Substitutions in a nanobody against a bacterial acyltransferase

The target is a bacterial acyltransferase: MWRGLFINWLASSPLLVNPVRASLMRLYGIRTTTNGIRPGCYFAGRDVVIGADTFVNYRCFFDGSAPIRIGKKCGIGMEVLFCTSTHIMGSATERAGHVNPQPITVGDGCWIGARSVILPGVTIGDGCVIGAGAVVNKDCAPNGMYAGVPARRVKELPVED

The starting nanobody, numbered sequentially rather than by an antibody scheme, is: EVQLQESGGGLVQAGGSLRLSCAASGRTFSIYRMGWFRQAPGKEREFVAEIKWVSGSTYYADSVKGRFTISRDNAKNTVYLQMNSLKPEDTAVYYCAAEDHDSDDYNYWGQGTQVTVSS

The two are predicted to dock like this:
């Protein structure tokens, strides 16, 4: 309780410069070497790894009810939702049945567009671009652009610089 | 488009082992998952095992859990089903299947390979 208040209120403050914010998040238990985390991000769980040189923009939500792993050199747009919480679908009288959290993995070099939703159990391969506002409900093979609701692979991306 | 070719079926004694292979060709980068299904004479086709292409996550039918192992070799675009401790009830035609990312269900199917387990 105190730790969640500390990270989600104090460390998220716009009054902190990024390296200080990142240091407080590491004390809370977020595993990362990046200092590029903008204000307003919320961490419901601590089982989050953020790779080197990854930038996380304003107000992203990290569910963390199952592991969240984000690779290095990613750009995470503002208000991205990493949702690991889900339920087994129940009866018509209670559709949200037994809890069934599933992990999220994002590879290296990904660009995740603003306000996209990454659903439980999804793996995004290296070098993907996720369009703003997309709902990603399936694994994404590397070096593709995915967009829409549900996200579709809309473009092949070059594998060389 | 994805094309699937199964191999490795045959006759085996109860308690024995067999390894099925499924080679994928075509637009394999679009594959979301691959799986194995089987159909015994007079019965409906049933799910056996699946593997997600990118993550490698696996899922098994209860009837084969602990005896069968699905795996993949990305370099060869091939999925394997290792079947151990075979029982006569495992006798069936085994089908390889794939689902591409943009489909709602398995949409590519192989021709099937016969597995016969004798007493």
């Amino acid at each position: 309780m105190w730790r969640g208040l500390f990270i989600n209120w104090l460390a998220s403050s716009p009054l902190l410069v990024n390296p200080v914010r990142a240091s407080l998040m590491r004390l809370y238990g977020i595993r990362t070497t990046t200092n590029g985390i903008r204000p307003g991000c919320y961490f419901a769980g601590r089982d989050v790894v953020i790779g080197a040189d990854t930038f996380v923009n304003y107000r992203c939500f990290f569910d963390g009810s199952a592991p969240i792993r984000i690779g290095k050199k990613c750009g995470i747009g503002m208000e991205v939702l990493f949702c690991t919480s889900t339920h087994i679908m129940g009866s018509a009288t209670e559709r949200a049945g037994h809890v069934n959290p599933q992990p999220i993995t994002v590879g290296d070099g990904c660009w995740i567009g603003a306000r996209s939703v990454i659903l439980p159990g999804v793996t995004i391969g290296d070098g993907c671009v996720i369009g703003a506002g997309a709902v990603v409900n399936k694994d994404c093979a590397p070096n593709g652009m995915y967009a829409g609701v549900p996200a579709r692979r809309v473009k092949e991306l070059p594998v060389e610089d | 488009e994805v094309q699937l070719q199964e191999s490795g079926g045959g006759l085996v004694q109860a308690g024995g082992s067999l390894r099925l292979s499924c080679a994928a060709s075509g637009r394999t980068f679009s594959i979301y998952r691959m799986g194995w299904f089987r159909q015994a004479p007079g019965k409906e086709r049933e799910f056996v095992a699946e593997i997600k292409w990118v993550s490698g996550s696996t899922y098994y039918a209860d009837s084969v859990k602990g005896r069968f192992t699905i795996s993949r070799d990305n370099a060869k675009n091939t999925v394997y089903l290792q079947m151990n401790s075979l029982k006569p009830e495992d006798t069936a035609v085994y089908y390889c299947a794939a689902e591409d990312h943009d489909s709602d269900d398995y949409n590519y199917w192989g021709q099937g390979t016969q597995v016969t387990v004798s007493s």

Every structure and binding outcome here is computed, and none has been measured.

The first round makes His101Thr in the binder's CDR3, and predicted affinity falls sharply. The histidine lies against the target's Lys138 and Tyr146, hydrogen-bonding through its main chain to Lys138 and through its ring to the backbone of Asp139. With threonine, the complex cannot be modelled reliably. A short, branched side chain probably cannot span this site, and the starting design remains the current lead.

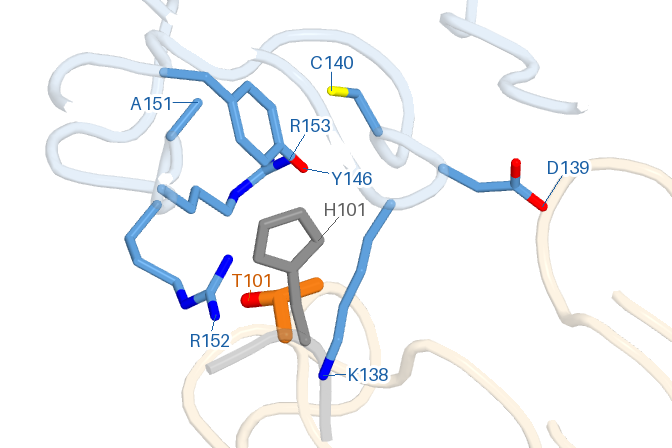
His101Thr near target Lys138, Asp139 and Tyr146, with the old side chain gray, the new one orange and target residues blue. Here and below, any dashes link polar atoms that lie close in one sampled model; the description keeps to bonds found in a majority of the models.

Phe29Val, in CDR1, is predicted to be helpful and gives a new current lead. The phenylalanine rests on the target's Arg153 and Glu156, whereas valine only grazes them and Ala141. The binder's Asp102 also loses its main-chain hydrogen bond to target Arg152. Fewer contacts do not explain a gain, though a large ring may be awkward to accommodate beside these charged residues.

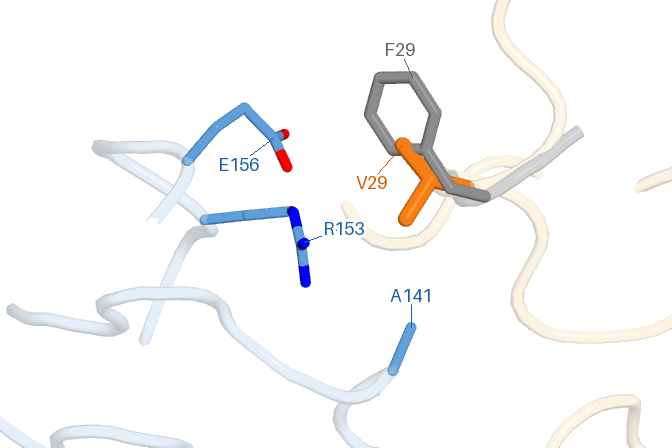
Phe29Val with target Ala141, Arg153 and Glu156.

With Asp102Glu in CDR3, predicted affinity is lower. In the current lead, the aspartate sits against the target's Arg152 and forms a salt bridge with it. Glutamate keeps the contact but loses the bridge, despite carrying the same charge. Its extra methylene probably puts the polar end out of register, so aspartate stays.

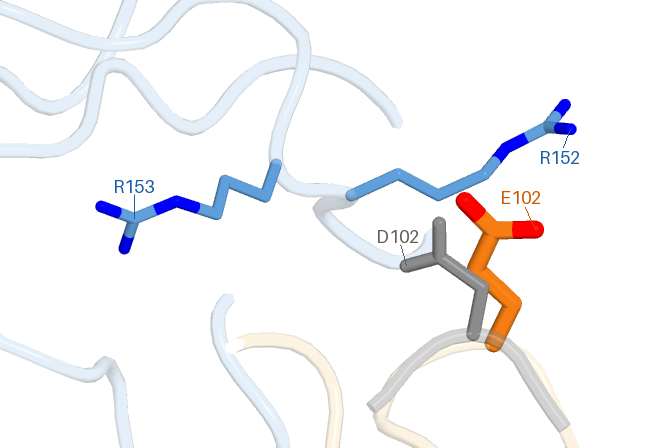
Asp102Glu with target Arg152 and Arg153.

Glu99Ala, also in CDR3, is predicted to be very harmful. The glutamate makes a salt bridge with the target's Lys138, and once it is cut back to a methyl group, no dependable binding arrangement emerges. Alanine has neither the charge nor the reach to meet the lysine, which suggests that this ion pair helps anchor the loop.

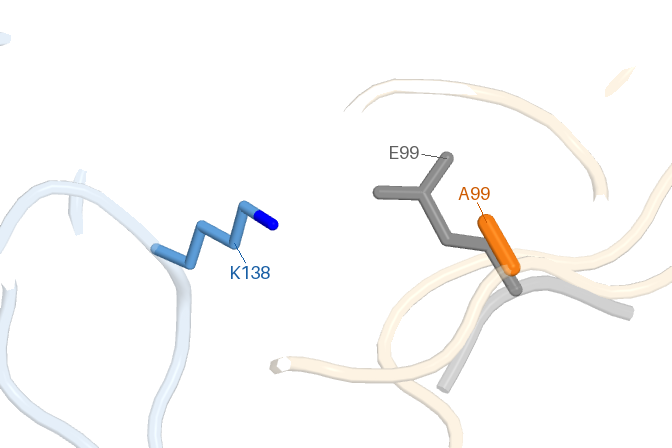
Glu99Ala with target Lys138.

Predicted affinity drops steeply with His101Phe, and the binder's placement becomes uncertain. Phenylalanine offers a flat ring that could in principle lie against the target's Lys138 and Tyr146, but it has no polar atom to replace the histidine's hydrogen bond to the Asp139 backbone. Aromatic character alone seems insufficient here.

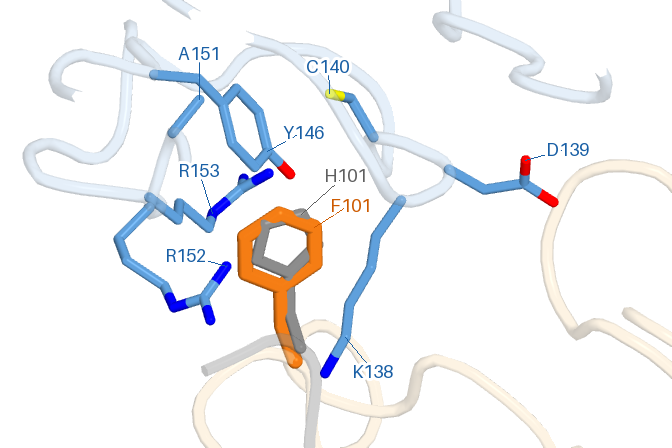
His101Phe with target Lys138, Asp139, Tyr146 and their neighbours.

The next round tries Asp102Trp, which is predicted to do severe harm. The aspartate's close, charge-paired contact with target Arg152 gives way to a model with no trustworthy interface. Tryptophan can stack on arginine in other settings, but here the indole is probably too bulky for a place occupied by a compact polar group.

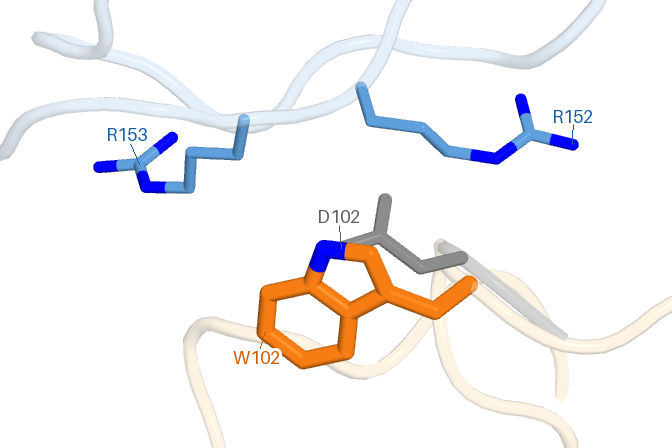
Asp102Trp with target Arg152 and Arg153.

Asp100Tyr in CDR3 lowers predicted affinity. Both the old and the new residue only brush the target's Lys138, so the ring adds no real contact. The visible change is two residues along, where the binder's Asp102 no longer lies against target Arg152. Position 100 may therefore act indirectly, by shaping the loop, and its aspartate is retained.

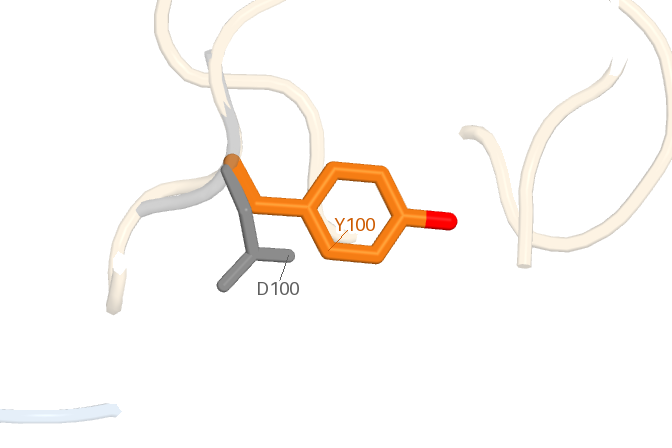
Asp100Tyr, with no target residue near enough to be drawn.

Ser55Tyr, in CDR2, leaves predicted affinity far lower. The serine touches the target's Thr123 and hydrogen-bonds to Asp139 through both its main chain and its hydroxyl. The tyrosine variant yields no convincing complex. Although tyrosine also has a hydroxyl, it holds it much farther from the backbone, and the intervening ring probably prevents so close an approach.

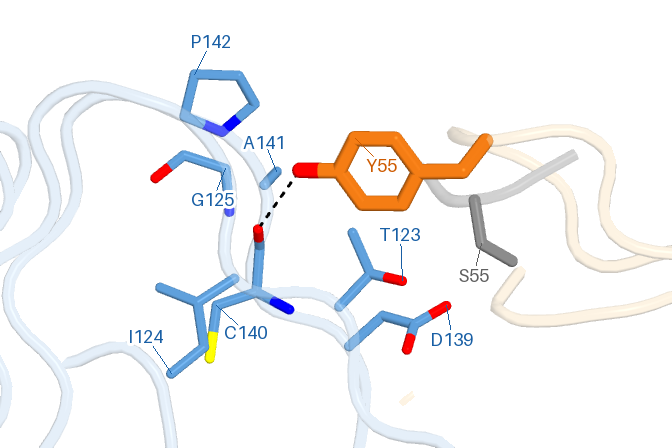
Ser55Tyr with target Thr123, Asp139 and nearby residues.

Predicted affinity rises with Trp53Leu in CDR2, and this design becomes the current lead. Neither side chain makes a lasting contact with the target, but other residues shift. The binder's Val54 now reaches target Cys140, and its Asp102 regains the main-chain hydrogen bond to Arg152, while its His101 stops leaning on Lys138. The smaller residue may let the loops settle more favorably, an indirect effect that the contacts only hint at.

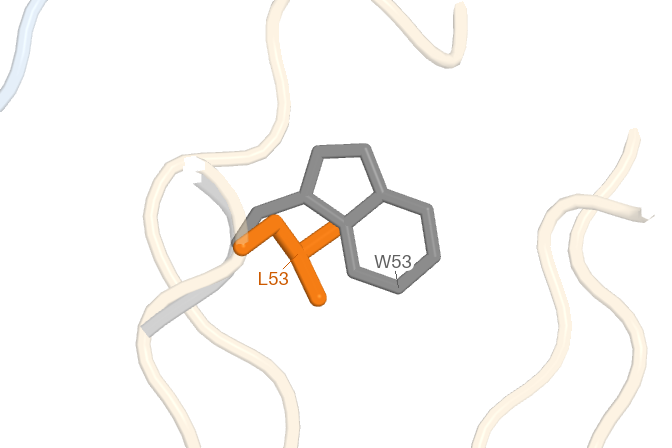
Trp53Leu, with no target residue within drawing range.

His101Trp is predicted to be strongly harmful. In the current lead, the histidine still hydrogen-bonds to the target's Lys138 and Asp139 and rests on Tyr146, but with tryptophan the binder cannot be placed with any certainty. The indole does have a hydrogen-bond donor, so the likely difficulty is its size and where that donor ends up.

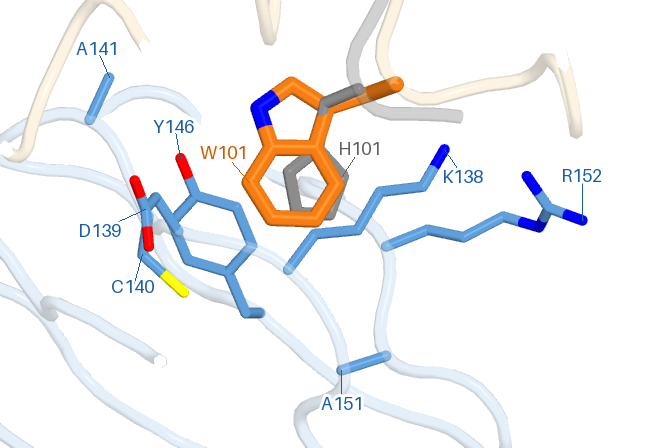
His101Trp with target Lys138, Asp139, Tyr146 and surrounding residues.

For His101Tyr, predicted affinity is lower. Tyrosine keeps the main-chain hydrogen bond to the target's Lys138 and lies against Lys138, Tyr146 and Arg152. Its side chain, however, bonds to the backbone of Lys138 instead of that of Asp139. A polar ring can apparently be accommodated, but broader contact does not seem to make up for the histidine's particular geometry, and histidine stays.

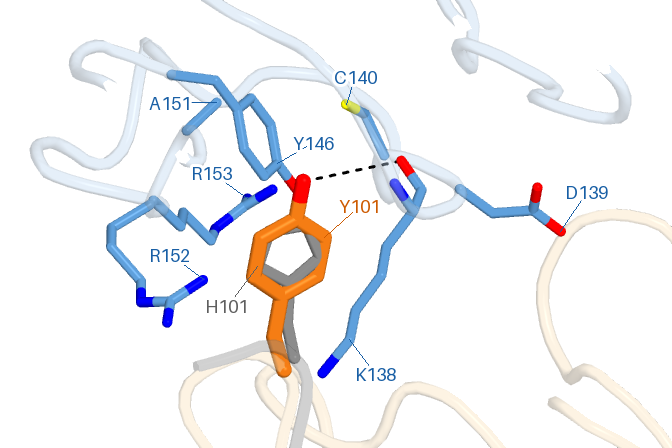
His101Tyr with target Lys138, Asp139, Tyr146 and Arg152 among the residues drawn.

Val29Trp brings a fall in predicted affinity. For all its size, tryptophan only skims the target's Ala141, Arg153 and Glu156, just as valine does. Meanwhile the binder's Arg27 loses its salt bridge with target Glu156 and moves away from Arg153. Taken with the earlier phenylalanine, this suggests that a large aromatic at position 29 disturbs CDR1 more than it contributes.

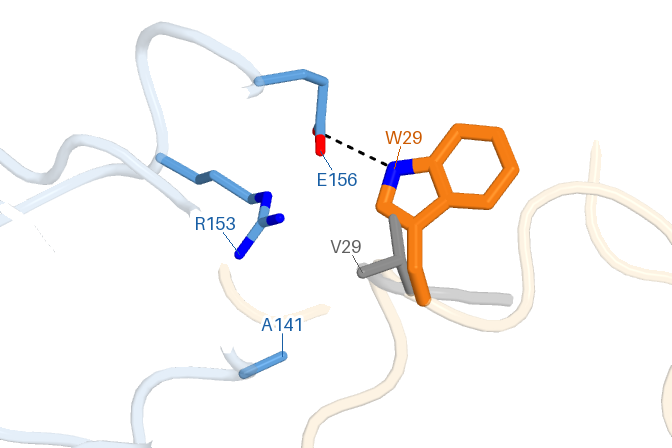
Val29Trp with target Ala141, Arg153 and Glu156.

Tyr32Asp, in CDR1, is predicted to be harmful. The tyrosine covers the target's Lys138 and Asp139, whereas aspartate keeps only the lysine contact and brings its negative charge close to Asp139. Elsewhere the binder's Lys52 gains a salt bridge to that aspartate of the target, and its Val29 and His101 gain contact with target Arg153 and Lys138 respectively, but its Asp102 loses the main-chain bond to Arg152. Repulsion and the missing ring plausibly outweigh the gains.

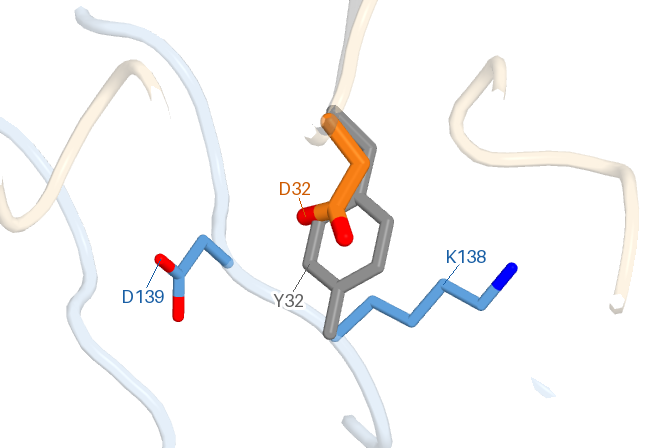
Tyr32Asp with target Lys138 and Asp139.

Val54Ile in CDR2 is predicted to be harmless, with essentially no change in affinity. Valine sits on the target's Thr123, Asp139, Cys140 and Ala141, and isoleucine covers the same patch apart from Cys140. Either branched hydrophobic residue seems to serve, and with nothing gained from the extra carbon, the current lead keeps valine.

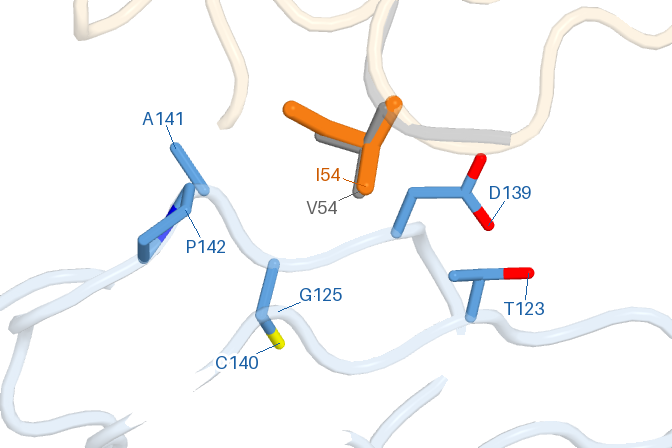
Val54Ile with target Thr123, Asp139, Cys140, Ala141 and adjacent residues.

Predicted affinity falls with Arg27Asp in CDR1. The arginine forms a salt bridge with the target's Glu156 while sitting near the like-charged Arg153. Reversing the charge might seem a way to exploit Arg153, but the short aspartate engages neither. In CDR3, His101 regains contact with target Lys138, and Asp102 trades its main-chain bond to Arg152 for a salt bridge. The bridge to Glu156 appears to be worth the nearby repulsion.

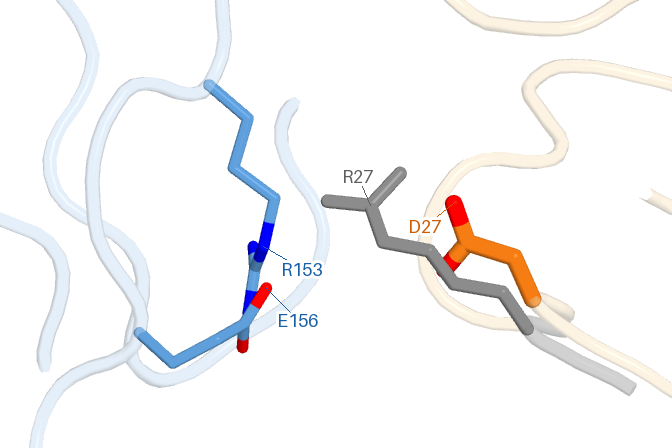
Arg27Asp with target Arg153 and Glu156.

Asp102Asn is predicted to be helpful and is carried into the current lead. Asparagine preserves the aspartate's contacts, resting on the target's Arg152, bonding to it through the main chain, and making a side-chain hydrogen bond to the backbone of Arg153. The binder's His101 returns to target Lys138, while its Ser55 slips off Thr123. These small shifts do not clearly account for the gain. Shape seems to matter more than charge here, and a neutral amide may be easier to bury against backbone than a carboxylate.

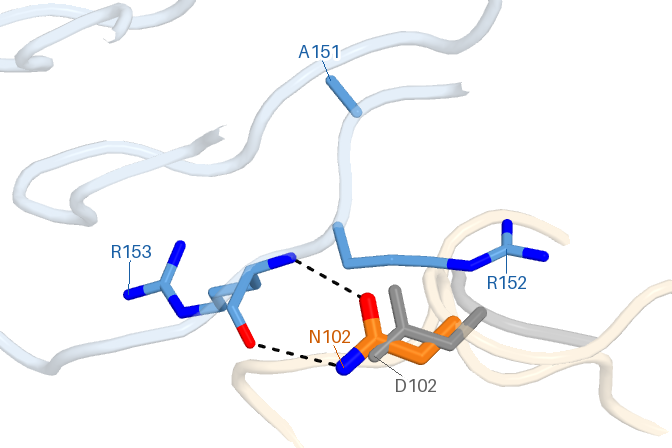
Asp102Asn with target Ala151, Arg152 and Arg153.

With Ser30Tyr in CDR1, predicted affinity goes down. Serine scarcely reaches the target's Arg153, while tyrosine lies against it and hydrogen-bonds to Glu156. However, the binder's Arg27 loses its salt bridge to that same glutamate. The new contact seems to displace a more useful one, so serine is kept.

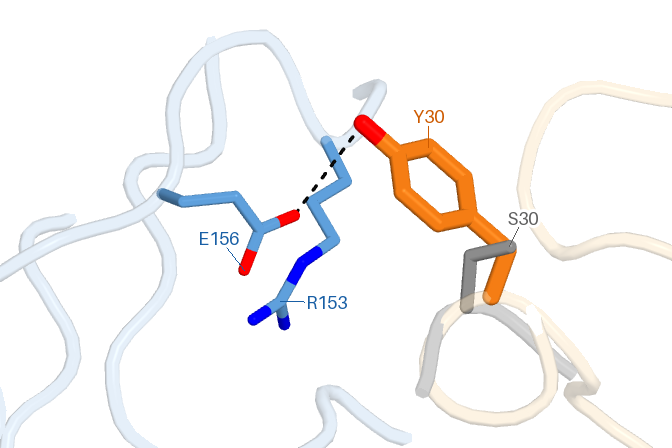
Ser30Tyr with target Arg153 and Glu156.

Asn102Gly causes a large fall in predicted affinity. The main-chain hydrogen bond to the target's Arg152 survives, but the side-chain contact with Arg152 and the bond to the Arg153 backbone are gone. The binder's His101 also loses touch with Arg152, and its Arg27 loses the bridge to Glu156. The asparagine side chain probably helps hold this side of the interface together, and glycine may loosen the loop as well.

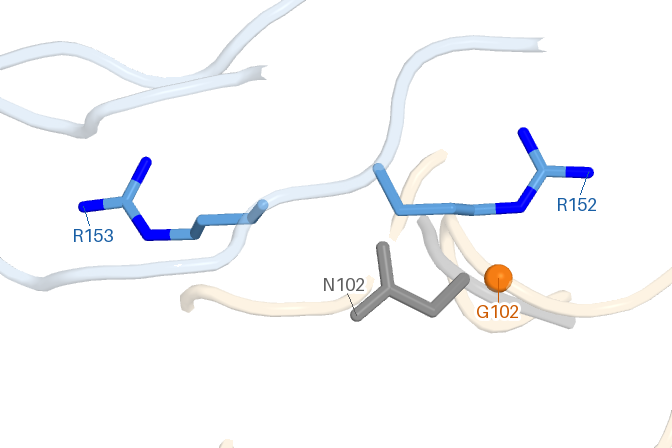
Asn102Gly with target Arg152 and Arg153.

The best design overall carries Phe29Val+Trp53Leu+Asp102Asn. Its predicted affinity is much higher than that of the starting nanobody, and its interface is modelled with confidence. Its sequence is: EVQLQESGGGLVQAGGSLRLSCAASGRTVSIYRMGWFRQAPGKEREFVAEIKLVSGSTYYADSVKGRFTISRDNAKNTVYLQMNSLKPEDTAVYYCAAEDHNSDDYNYWGQGTQVTVSS

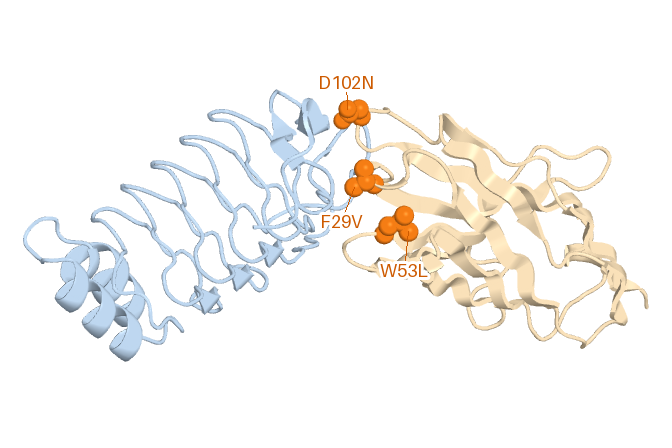
The whole final complex, with the target pale blue, the binder pale orange and the side chains that differ from the start as orange spheres.

The predictions favor a binder that grips the target's Lys138 and Asp139 on one side and Arg152 and Arg153 on the other, mainly through CDR3. They favor an acid at binder position 99 to pair with Lys138, and histidine at 101 to rest on Tyr146 and bond to the Asp139 backbone. Position 102 wants a compact polar side chain, with asparagine ahead of aspartate. In the final model, the binder's Ser103 also bonds through its main chain to Lys138 and its Asp104 pairs with Arg152, though neither was varied.

Around this core, the predictions favor a small hydrogen-bonding serine at binder position 55 facing target Asp139, valine or isoleucine at 54 on the patch around Thr123 and Ala141, tyrosine at 32 over Lys138 and Asp139, and arginine at 27 to reach Glu156. At 29 and 53, which make little direct contact, smaller aliphatic residues are preferred to large rings.

What the predictions disfavor is replacing His101, lengthening or removing the side chain at 102, neutralizing Glu99, or putting an acid at 27 or 32. New aromatic bulk at 29, 30, 55, 100 or 102 is also best avoided, since even where it adds a contact, the modelled affinity is better with the existing polar network intact.